The target is a four helix bundle protein from an unclassified Pedobacter.

Target sequence: MKGWQVSFKLSNEIDIIAKSFPRIELFSLANQIKKAADSVNLNIAEGCMGQSKAEFSRFLTYSVRSGLEVVSCLFMAFSRDYITETEFKRLYAEYEQLCKMISKLKNSL

Starting antibody, heavy then light variable domain, each chain numbered sequentially as shown: VH: QVQLQQSGPELVKPGVSVKISCKASGYSSITADMYWVKQRPGQGLEWIGWIFPSTGYIKYNEKFKGKATLTADTSSSTASMQLSSLTSEDSAVYFCARRESEESLYWGQGTSVTVSS VL: DIVLTQSPASLAVSLGQRATISCRASESLIWKGEQKLNWYQQKPGQPPKLLIYRASNLASGIPARFSGSGSRTDFTLTINPVEADDVATYYCQQDKKRPLTFGSGTKLEIK

Here is the predicted structure of the unmutated complex.
Amino acid sequence: MKGWQVSFKLSNEIDIIAKSFPRIELFSLANQIKKAADSVNLNIAEGCMGQSKAEFSRFLTYSVRSGLEVVSCLFMAFSRDYITETEFKRLYAEYEQLCKMISKLKNSL
Amino acid sequence: QVQLQQSGPELVKPGVSVKISCKASGYSSITADMYWVKQRPGQGLEWIGWIFPSTGYIKYNEKFKGKATLTADTSSSTASMQLSSLTSEDSAVYFCARRESEESLYWGQGTSVTVSS
Amino acid sequence: DIVLTQSPASLAVSLGQRATISCRASESLIWKGEQKLNWYQQKPGQPPKLLIYRASNLASGIPARFSGSGSRTDFTLTINPVEADDVATYYCQQDKKRPLTFGSGTKLEIK
């Protein structure tokens, strides 16, 4: 499943980037962005295990919401100078594309 | 490829404001973000700020807060910069620029602003 | 702000010889293993043109006689051999930390 594979790759990239945040963020922004990124993947996986289209759609909605949370955290990291513009723009674009892919899957159910 | 077309030169008196526009054409990235840069004769280049139109996020160089105001209109693919309370220190060439990748940086042709007494 | 100090301010070099331009940063430009320094060429009446990104990588369409080297705080742009078309002002620029900052420029002339 493409959405699962992309979200898995991106969650690993987010983990690497969050490790570079200042220590003051260890239990705040760094933790928040990692949890949100992991949740995108985990909600897709849990939705795939569901026994109905309604349950699958519900978990895909949670997955999109988690992706939007990652985007918000990316803006915070960028505004605080923890990531460069190039890093920010690339990850922003990839999460926007991922959220669109998940929404398209949801709408096809 | 992206083309950035800036508005024409401005000759103005001290104390007024001007608005410089930068219209993007051609196929470009979904972000539509824009840099603004100032260059005075014999001086280096100064980054003014950066606008990300899809969310309205703007990052200013602190030196230009209160001097420059960045806006964008995504429906017309136009970014704008207003310079307020002009003085002779504001006489410069102003560029808009858009980065599509690490090695793909597109610049407008520049807009000359001359503040004369 | 990160200050970039270029030297020399101007340089005259004979055709076919090597030109060397230095840029020193007020702090390390290493960001996650990468050197966040770029070089630009600007001819009169034109916008800047990207030559080198991440200290040593040639931008698309730039001749191989341009090269960048250095690390951390000390960087060099080398033009070898110098050609007539290289008469311009050269700027280093850092993109590690906002505000983005530029060196004061080095004007290259042919002797």
């Amino acid at each position: 499943m493409k959405g699962w594979q992309v979200s898995f790759k991106l969650s690993n990239e987010i983990d690497i980037i969050a490790k570079s945040f200042p220590r003051i963020e260890l239990f705040s922004l760094a933790n928040q962005i990692k949890k949100a990124a992991d949740s995108v993947n985990l909600n897709i996986a849990e939705g795939c295990m569901g026994q109905s289209k309604a349950e699958f759609s519900r978990f895909l909605t949670y997955s999109v919401r988690s992706g939007l949370e990652v985007v918000s955290c990316l803006f915070m990291a960028f505004s605080r100078d923890y990531i460069t513009e190039t890093e920010f723009k690339r990850l922003y674009a990839e999460y926007e594309q991922l959220c669109k892919m998940i929404s398209k899957l949801k709408n096809s159910l | 490829q992206v083309q950035l077309q800036q508005s024409g030169p401005e000759l103005v008196k001290p104390g007024v404001s001007v608005k410089i526009s930068c219209k993007a054409s051609g196929y470009s990235s979904i972000t539509a973000d824009m840099y603004w840069v100032k260059q005075r004769p014999g001086q280096g280049l100064e980054w003014i700020g950066w606008i990300f139109p899809s969310t309205g996020y703007i990052k200013y160089n602190e030196k230009f807060k209160g001097k420059a105001t960045l806006t964008a209109d995504t429906s017309s693919s136009t970014a704008s910069m207003q310079l307020s309370s002009l003085t002779s220190e504001d006489s410069a060439v102003y560029f808009c620029a858009r980065r599509e990748s690490e090695e793909s940086l597109y610049w407008g042709q520049g807009t000359s602003v001359t503040v004369s007494s | 702000d990160i200050v970039l100090t270029q030297s020399p301010a101007s340089l005259a070099v004979s055709l076919g010889q090597r030109a060397t331009i230095s840029c020193r940063a007020s702090e390390s430009l290493i960001w996650k293993g990468e050197q966040k320094l770029n070089w630009y060429q600007q001819k009169p009446g034109q916008p800047p043109k990207l030559l080198i990104y991440r200290a040593s990588n040639l931008a698309s369409g730039i001749p191989a006689r341009f090269s960048g080297s250095g690390s951390r705080t000390d960087f060099t742009l080398t033009i070898n051999p110098v050609e007539a078309d290289d008469v311009a002002t050269y700027y280093c620029q850092q993109d590690k930390k906002r505000p983005l900052t530029f060196g004061s420029g080095t004007k290259l002339e042919i002797k």

Every structure here is computed, and so is every change in binding: a model scores predicted interfaces, and nothing is measured.

## Step 1: heavy 31 and 59, light 31 and 98

The starting design is the first template. Four changes go in together: heavy threonine 31 to glutamate, heavy lysine 59 to asparagine, light tryptophan 31 to valine and light arginine 98 to tryptophan. The way I see it, this set is a predicted loss for binding, so the template stays. In the template, light Trp31 in CDR-L1 lies against target Tyr82, Ile83 and Thr84 and hydrogen-bonds Glu87. Light Arg98 in CDR-L3 pairs its charge with target Asp81. The model settles on no trustworthy pose for the variant, so we can't say which change does the harm.

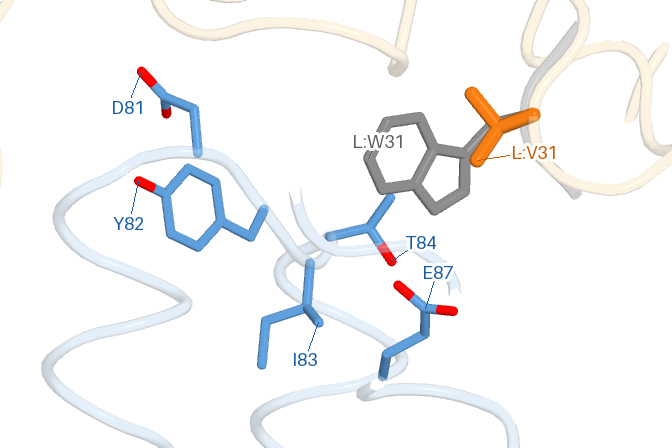
Light tryptophan 31 to valine, laid onto the earlier design's pose, near target Asp81, Tyr82, Ile83, Thr84 and Glu87; old side chain gray, new one orange, target residues blue. These views use one predicted model apiece and draw its polar contacts as dashes; only those that persist from model to model count as bonds in the text.

## Step 2: heavy 99, light 31

Two changes: heavy arginine 99 to serine, in CDR-H3, and light tryptophan 31 to leucine. With both in place, the binder is now predicted to bind the target more readily, and it becomes the template. Heavy residue 99 holds target Lys89 through its backbone, and that bond survives the swap. Light Leu31 only grazes Thr84, giving up most of what tryptophan touches. Elsewhere, heavy Thr31 gains contact with Lys89, and light Lys32 hydrogen-bonds the backbone of Tyr82. Those small gains may help, but the contacts don't settle it.

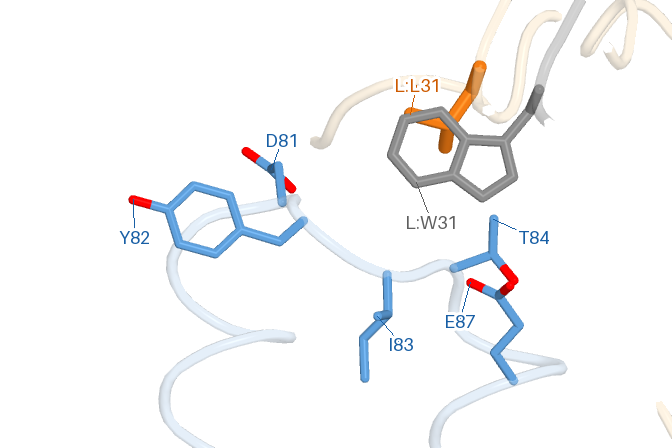
Light tryptophan 31 to leucine, near target Asp81, Tyr82, Ile83, Thr84 and Glu87.

## Step 3: heavy 31

One change, in CDR-H1: heavy threonine 31 to tyrosine. The variant, modelled in complex with the target, is seemingly a far weaker binder, and the template stays. Thr31 is small and rests on target Lys89. Tyrosine is much larger, and here the model can't place it with confidence. My inference is crowding: the ring may need room that this template doesn't offer.

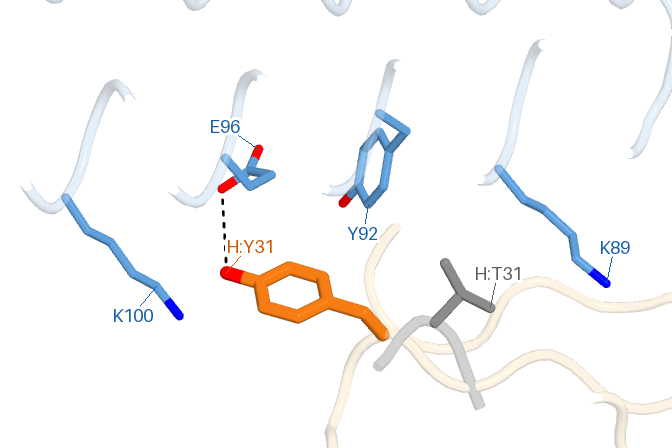
Heavy threonine 31 to tyrosine, near target Lys89, Tyr92, Glu96 and Lys100.

## Step 4: heavy 29, 33, 57 and 99

Four heavy-chain changes: serine 29 to aspartate, aspartate 33 to glutamine, tyrosine 57 to tryptophan and serine 99 to glutamate. The way I see it, this is a large predicted loss for binding, and we keep the template. Asp33 has a mixed role there: it forms a salt bridge with target Lys89 but sits near the like charge of Glu85. Neutral glutamine can't make that salt bridge. Tyr57, in CDR-H2, rests on Phe75 and Phe78. No reliable pose emerges, and the four effects can't be separated.

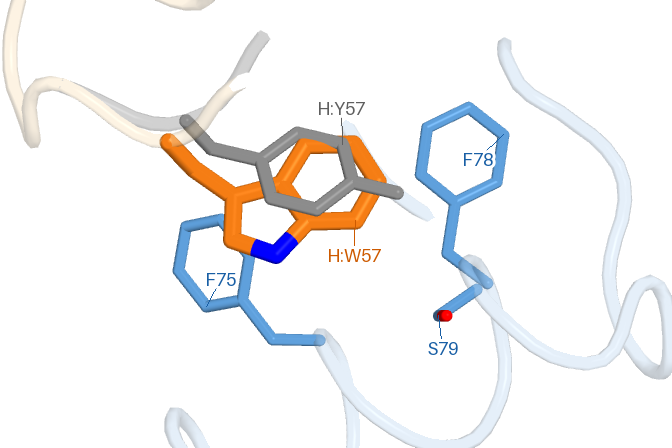
Heavy tyrosine 57 to tryptophan, near target Phe75, Phe78 and Ser79.

## Step 5: heavy 54, light 31 and 98

Three changes: heavy serine 54 to isoleucine, light leucine 31 to tyrosine and light arginine 98 to threonine. Carrying all three, the binder is predicted to bind the target far less readily; the template is unchanged. Before, Ser54 in CDR-H2 hydrogen-bonds target Tyr92, which isoleucine's side chain can't do. Arg98 hydrogen-bonds the backbone of Phe78 and pairs with Asp81, and threonine carries no charge. The variant's own interface stays unresolved, so none of the three can be blamed alone.

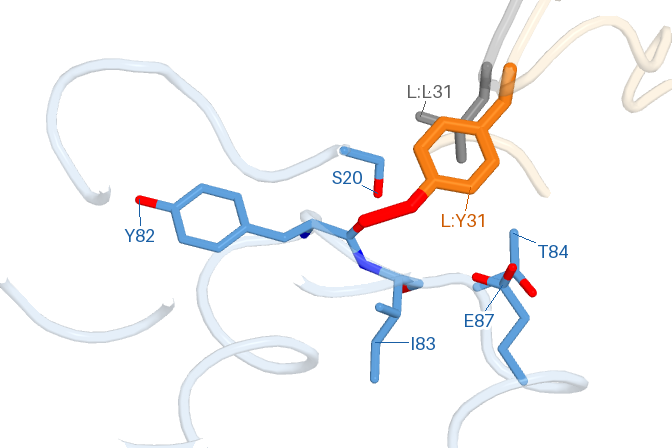
Light leucine 31 to tyrosine, near target Ser20, Tyr82, Ile83, Thr84 and Glu87.

## Step 6: light 36

A single change in CDR-L1: light lysine 36 to arginine. The variant, modelled in complex with the target, is seemingly a stronger binder, and it becomes the template. The positive charge is kept, but where lysine just brushes target Thr84, arginine makes fuller contact. Its larger side chain probably accounts for that. The gain comes despite two lost hydrogen bonds, from heavy Ser54 to Tyr92 and from light Lys32 to the backbone of Tyr82.

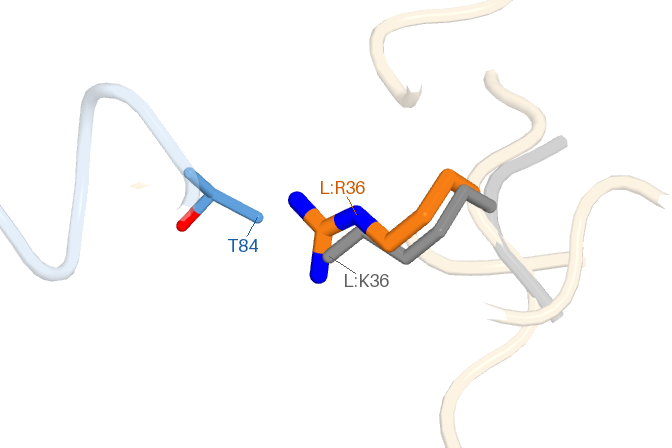
Light lysine 36 to arginine, near target Thr84.

## Step 7: heavy 33 and 57, light 36

Three changes: heavy aspartate 33 to leucine, heavy tyrosine 57 to lysine and light arginine 36 to serine. The way I see it, the combination is a large predicted loss for binding, and the template holds. Tyr57 rests on target Phe75, and a charged lysine is a plausible misfit beside that greasy ring. Leu33 can't form the salt bridge to Lys89, and Ser36 is much shorter than arginine. With no dependable pose, the shares stay unknown.

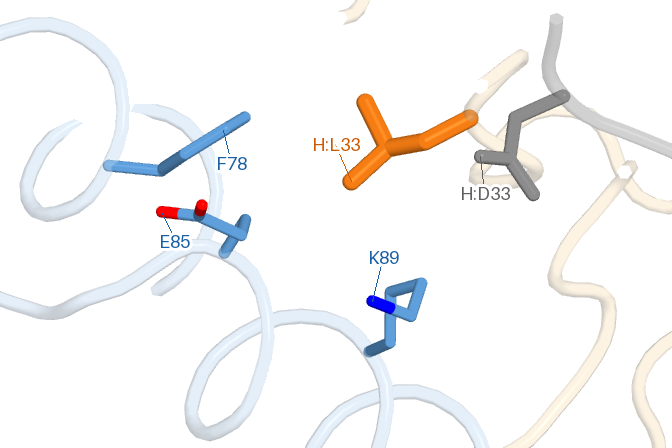
Heavy aspartate 33 to leucine, near target Phe78, Glu85 and Lys89.

## Step 8: light 31

One change: light leucine 31 to phenylalanine. So altered, the binder is predicted to bind the target about as before, and the template keeps its leucine. Leucine only skims target Asp81 through Thr84, while phenylalanine lies firmly on Tyr82 and Thr84. The hydrogen bonds from heavy Ser54 to Tyr92 and from light Lys32 to the backbone of Tyr82 also return. More contact, yet no predicted gain: the contacts don't explain why.

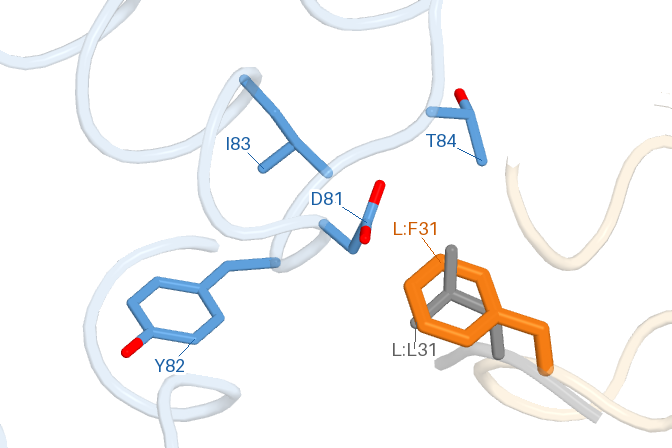
Light leucine 31 to phenylalanine, near target Asp81, Tyr82, Ile83 and Thr84.

## Step 9: heavy 33 and 99, light 36 and 98

Four changes: heavy aspartate 33 to arginine, heavy serine 99 to tyrosine, light arginine 36 to lysine and light arginine 98 to leucine. Modelled in complex with the target, this variant is seemingly a far weaker binder, and the template stays. Arg33 replaces a partner of target Lys89 with a like charge, so repulsion is a fair guess. The other three changes may contribute too, and the model offers no firm interface to check.

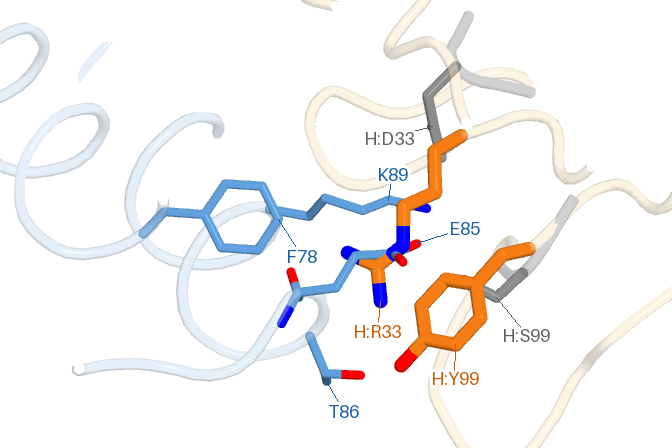
Heavy aspartate 33 to arginine and serine 99 to tyrosine, laid onto the earlier design's pose, near target Phe78, Glu85, Thr86 and Lys89.

## Step 10: heavy 33, 55 and 99

Three heavy-chain changes: aspartate 33 to serine, threonine 55 to serine and serine 99 to arginine. The way I see it, the trio is a predicted gain for binding, and it becomes the template. Ser33 gives up the salt bridge but hydrogen-bonds both target Glu85 and Lys89. Removing the acid beside Glu85 probably eases repulsion. Ser55 still touches Phe75, and residue 99 keeps its backbone bond to Lys89. Ser54 now rests on Tyr92, and Tyr57 regains Phe78. The credit remains shared.

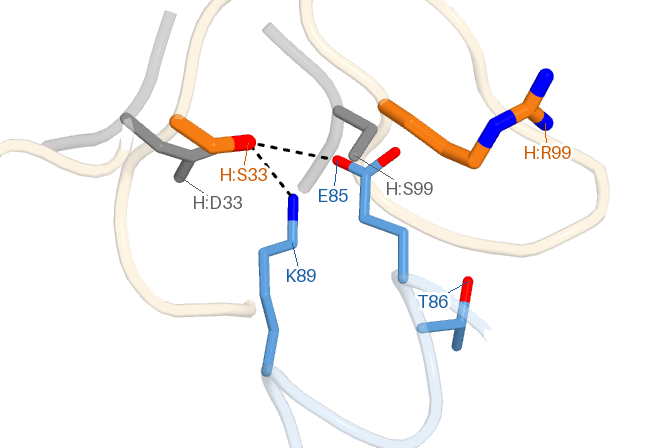
Heavy aspartate 33 to serine and serine 99 to arginine, near target Glu85, Thr86 and Lys89.

## Step 11: heavy 28 and 99, light 98

Three changes: heavy serine 28 to threonine, heavy arginine 99 to serine and light arginine 98 to threonine. With these, the binder is predicted to bind the target far less readily, so the template stands. Ser28 has no steady target contact to lose. Arg99 offers a backbone bond to Lys89, which serine can also make, as step 2 shows. Arg98 brings its charge to Asp81. Suspicion may fall on position 98, but nothing isolates it.

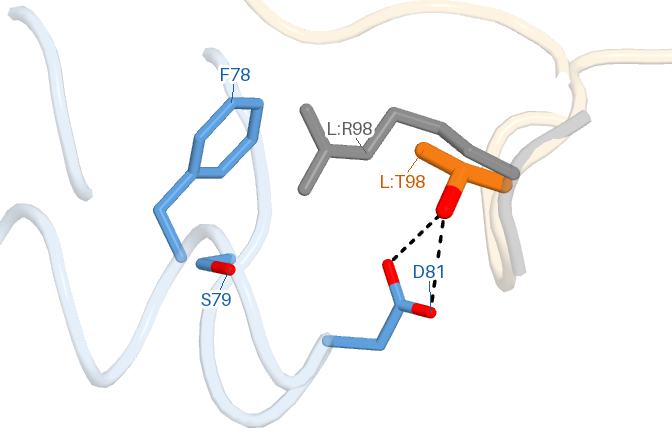
Light arginine 98 to threonine, near target Phe78, Ser79 and Asp81.

## Step 12: heavy 52 and 54, light 96 and 98

Four changes: heavy phenylalanine 52 to isoleucine, heavy serine 54 to asparagine, light lysine 96 to histidine and light arginine 98 to leucine. The variant, modelled in complex with the target, is seemingly a far weaker binder, and the template remains. Phe52, in CDR-H2, covers target Phe75, Phe88, Lys89 and Tyr92; isoleucine is greasy too, but has no ring. Lys96 merely grazes Asp81. Again the pose is too uncertain to assign a cause.

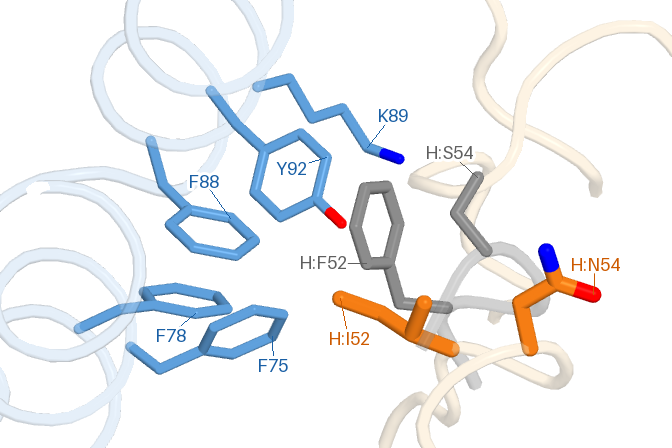
Heavy phenylalanine 52 to isoleucine and serine 54 to asparagine, near target Phe75, Phe78, Phe88, Lys89 and Tyr92.

## Step 13: heavy 52, 57 and 101, light 36

Four changes: heavy phenylalanine 52 to leucine, heavy tyrosine 57 to phenylalanine, heavy serine 101 to leucine and light arginine 36 to lysine. The way I see it, this set is a predicted non-event for binding, and the template is kept. Leu52 holds target Phe75, Phe88 and Tyr92, and Phe57 holds everything Tyr57 touches. Heavy Tyr35 and Lys59 gain hydrogen bonds, to Glu85 and the backbone of Phe78, while Trp50, Ser54 and Glu102 each lose a contact. Gains and losses may simply balance.

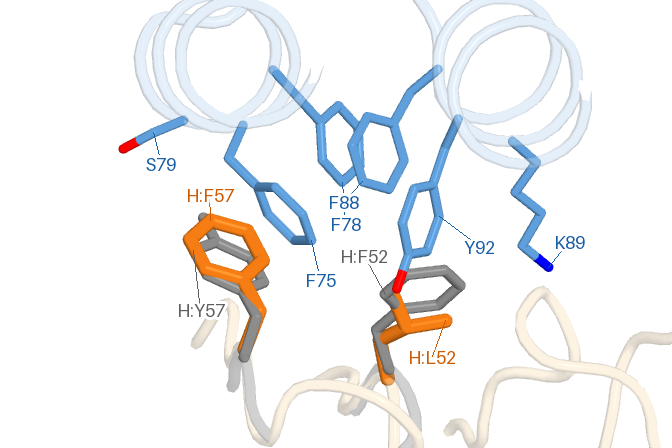
Heavy phenylalanine 52 to leucine and tyrosine 57 to phenylalanine, near target Phe75, Phe78, Ser79, Phe88, Lys89 and Tyr92.

## Step 14: heavy 30 and 55

Two changes: heavy isoleucine 30 to proline and heavy serine 55 to alanine. The binder carrying them is predicted to bind the target much as before, and the template doesn't move. Residue 30 has no steady target contact either way. Ala55 stays on Phe75 and adds Tyr92, while Tyr57 loses Ser79. That small trade fits a flat result.

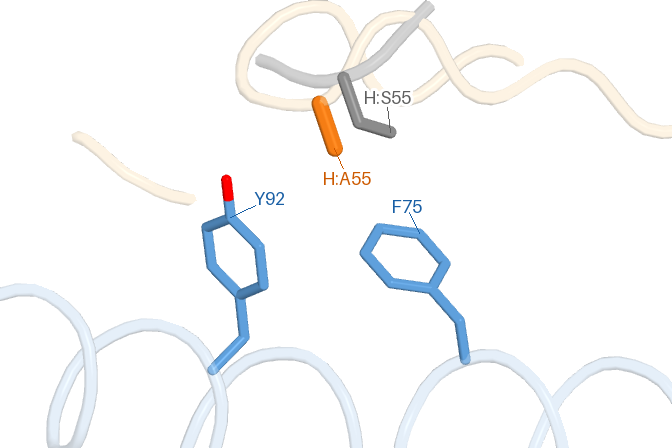
Heavy serine 55 to alanine, near target Phe75 and Tyr92.

## Step 15: heavy 31, light 31 and 36

Three changes: heavy threonine 31 to phenylalanine, light leucine 31 to tyrosine and light arginine 36 to leucine. Modelled in complex with the target, the variant is seemingly a far weaker binder, and the template stays. All three original residues touch the target only lightly, so lost contacts explain little. Bulk at heavy 31 may be hard to fit here, as in step 3, but the companions cloud that reading.

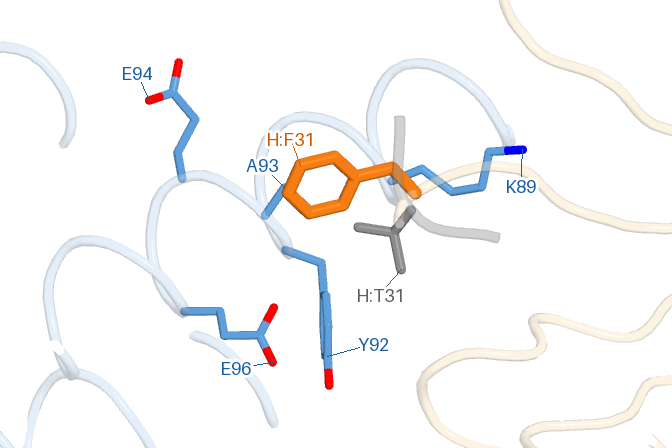
Heavy threonine 31 to phenylalanine, laid onto the earlier design's pose, near target Lys89, Tyr92, Ala93, Glu94 and Glu96.

## Step 16: heavy 31, 33 and 54, light 31

Four changes: heavy threonine 31 to tyrosine, heavy serine 33 to phenylalanine, heavy serine 54 to arginine and light leucine 31 to phenylalanine. The way I see it, the group is a predicted gain for binding, and it becomes the template. Tyr31 now covers target Tyr92, Ala93 and Glu96, and hydrogen-bonds Glu96 and Gln97. Phe33 covers Phe78, Glu85, Phe88 and Lys89. Arg54 forms a salt bridge with Glu96, an attraction that probably helps, though Lys100 is a like charge nearby. Tyr35 takes up Glu85 as Trp50 lets it go. The four share the credit.

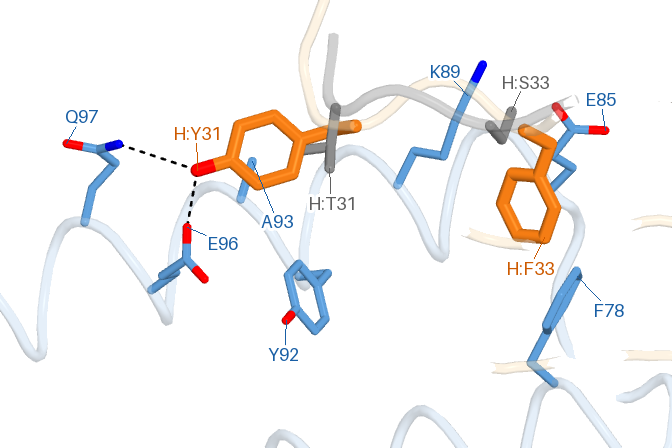
Heavy threonine 31 to tyrosine and serine 33 to phenylalanine, near target Phe78, Glu85, Lys89, Tyr92, Ala93, Glu96 and Gln97.

## Step 17: light 98

One change: light arginine 98 to threonine. With it, the binder is predicted to bind the target more readily, and it becomes the template. The salt bridge to target Asp81 goes, and so does the bond to the backbone of Phe78. In return, Thr98 hydrogen-bonds Asp81 through both backbone and side chain, and rests against it. A small polar residue probably suits this spot now. Heavy Lys59 also bonds the backbone of Ser79, though Tyr31 loses Gln97. The same threonine sits in the failed sets of steps 5 and 11, so its companions or the older templates may matter.

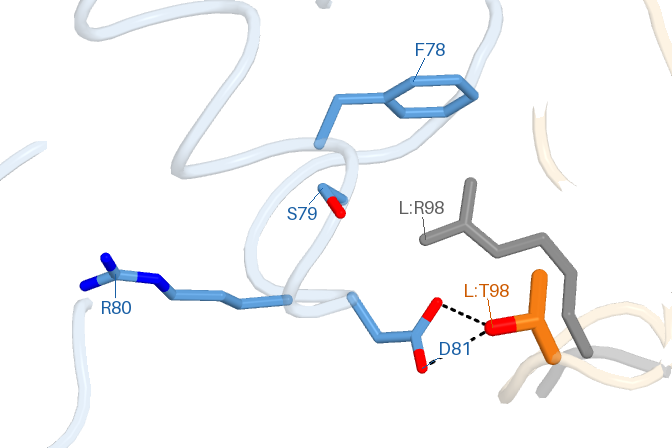
Light arginine 98 to threonine, near target Phe78, Ser79, Arg80 and Asp81.

## Step 18: heavy 55

One change: heavy serine 55 to alanine, now alone. The variant, modelled in complex with the target, is seemingly no different as a binder, and the template stays. Alanine keeps target Phe75 and adds Tyr92, as in step 14. Serine's hydroxyl therefore looks dispensable.

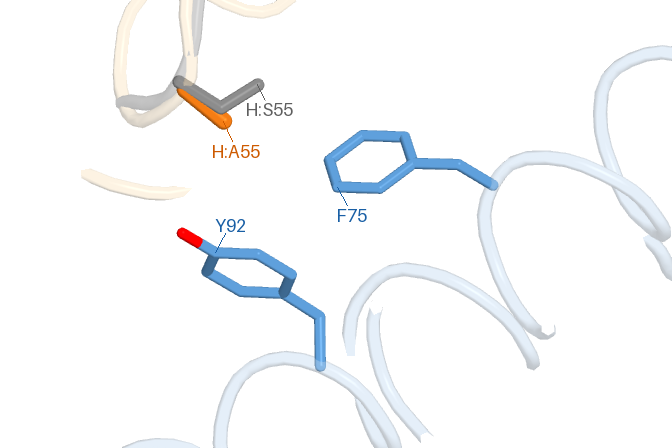
Heavy serine 55 to alanine, near target Phe75 and Tyr92.

## What this target wants

The best design overall is the one from step 17, predicted to bind far better than the start, with a confident modelled interface.

Final sequence, heavy then light: VH: QVQLQQSGPELVKPGVSVKISCKASGYSSIYAFMYWVKQRPGQGLEWIGWIFPRSGYIKYNEKFKGKATLTADTSSSTASMQLSSLTSEDSAVYFCARRESEESLYWGQGTSVTVSS VL: DIVLTQSPASLAVSLGQRATISCRASESLIFKGEQRLNWYQQKPGQPPKLLIYRASNLASGIPARFSGSGSRTDFTLTINPVEADDVATYYCQQDKKTPLTFGSGTKLEIK

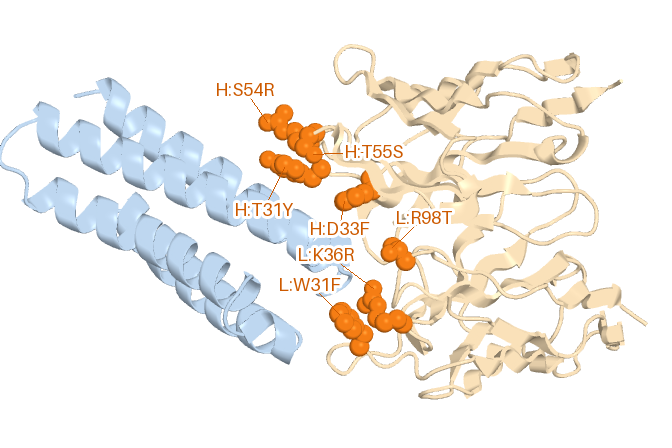
The whole final complex, target pale blue and binder pale orange, with side chains that differ from the start as orange spheres.

The predictions favor a greasy, largely aromatic heavy-chain surface against target Phe75, Phe78, Phe88 and Tyr92. Heavy Phe52 and Tyr57 supply much of it. Leucine at 52 and phenylalanine at 57 are tolerated together, while lysine at 57 appears only in a failed set. Heavy 55 needs just a small residue.

At heavy 33, serine and then phenylalanine appear in improved sets; glutamine, leucine and arginine appear only in failed ones. Near Glu96, the predictions favor Tyr31 and Arg54 together, but tyrosine 31 alone fails in an earlier template, so add that bulk with its neighbours in mind. Heavy 99 works through its backbone, and both serine and arginine serve.

On the light chain, Lys32 pairs with Glu87 throughout the improved designs and is worth keeping. Phenylalanine 31 covers Tyr82 to Thr84, though alone it is neutral, and tyrosine there fails twice in company. Arginine 36 helps when tested alone. Threonine 98 suits Asp81 in the latest template, while leucine there sits only in failed sets. Above all, avoid judging a residue apart from its surroundings: several of these preferences are seen only in combination.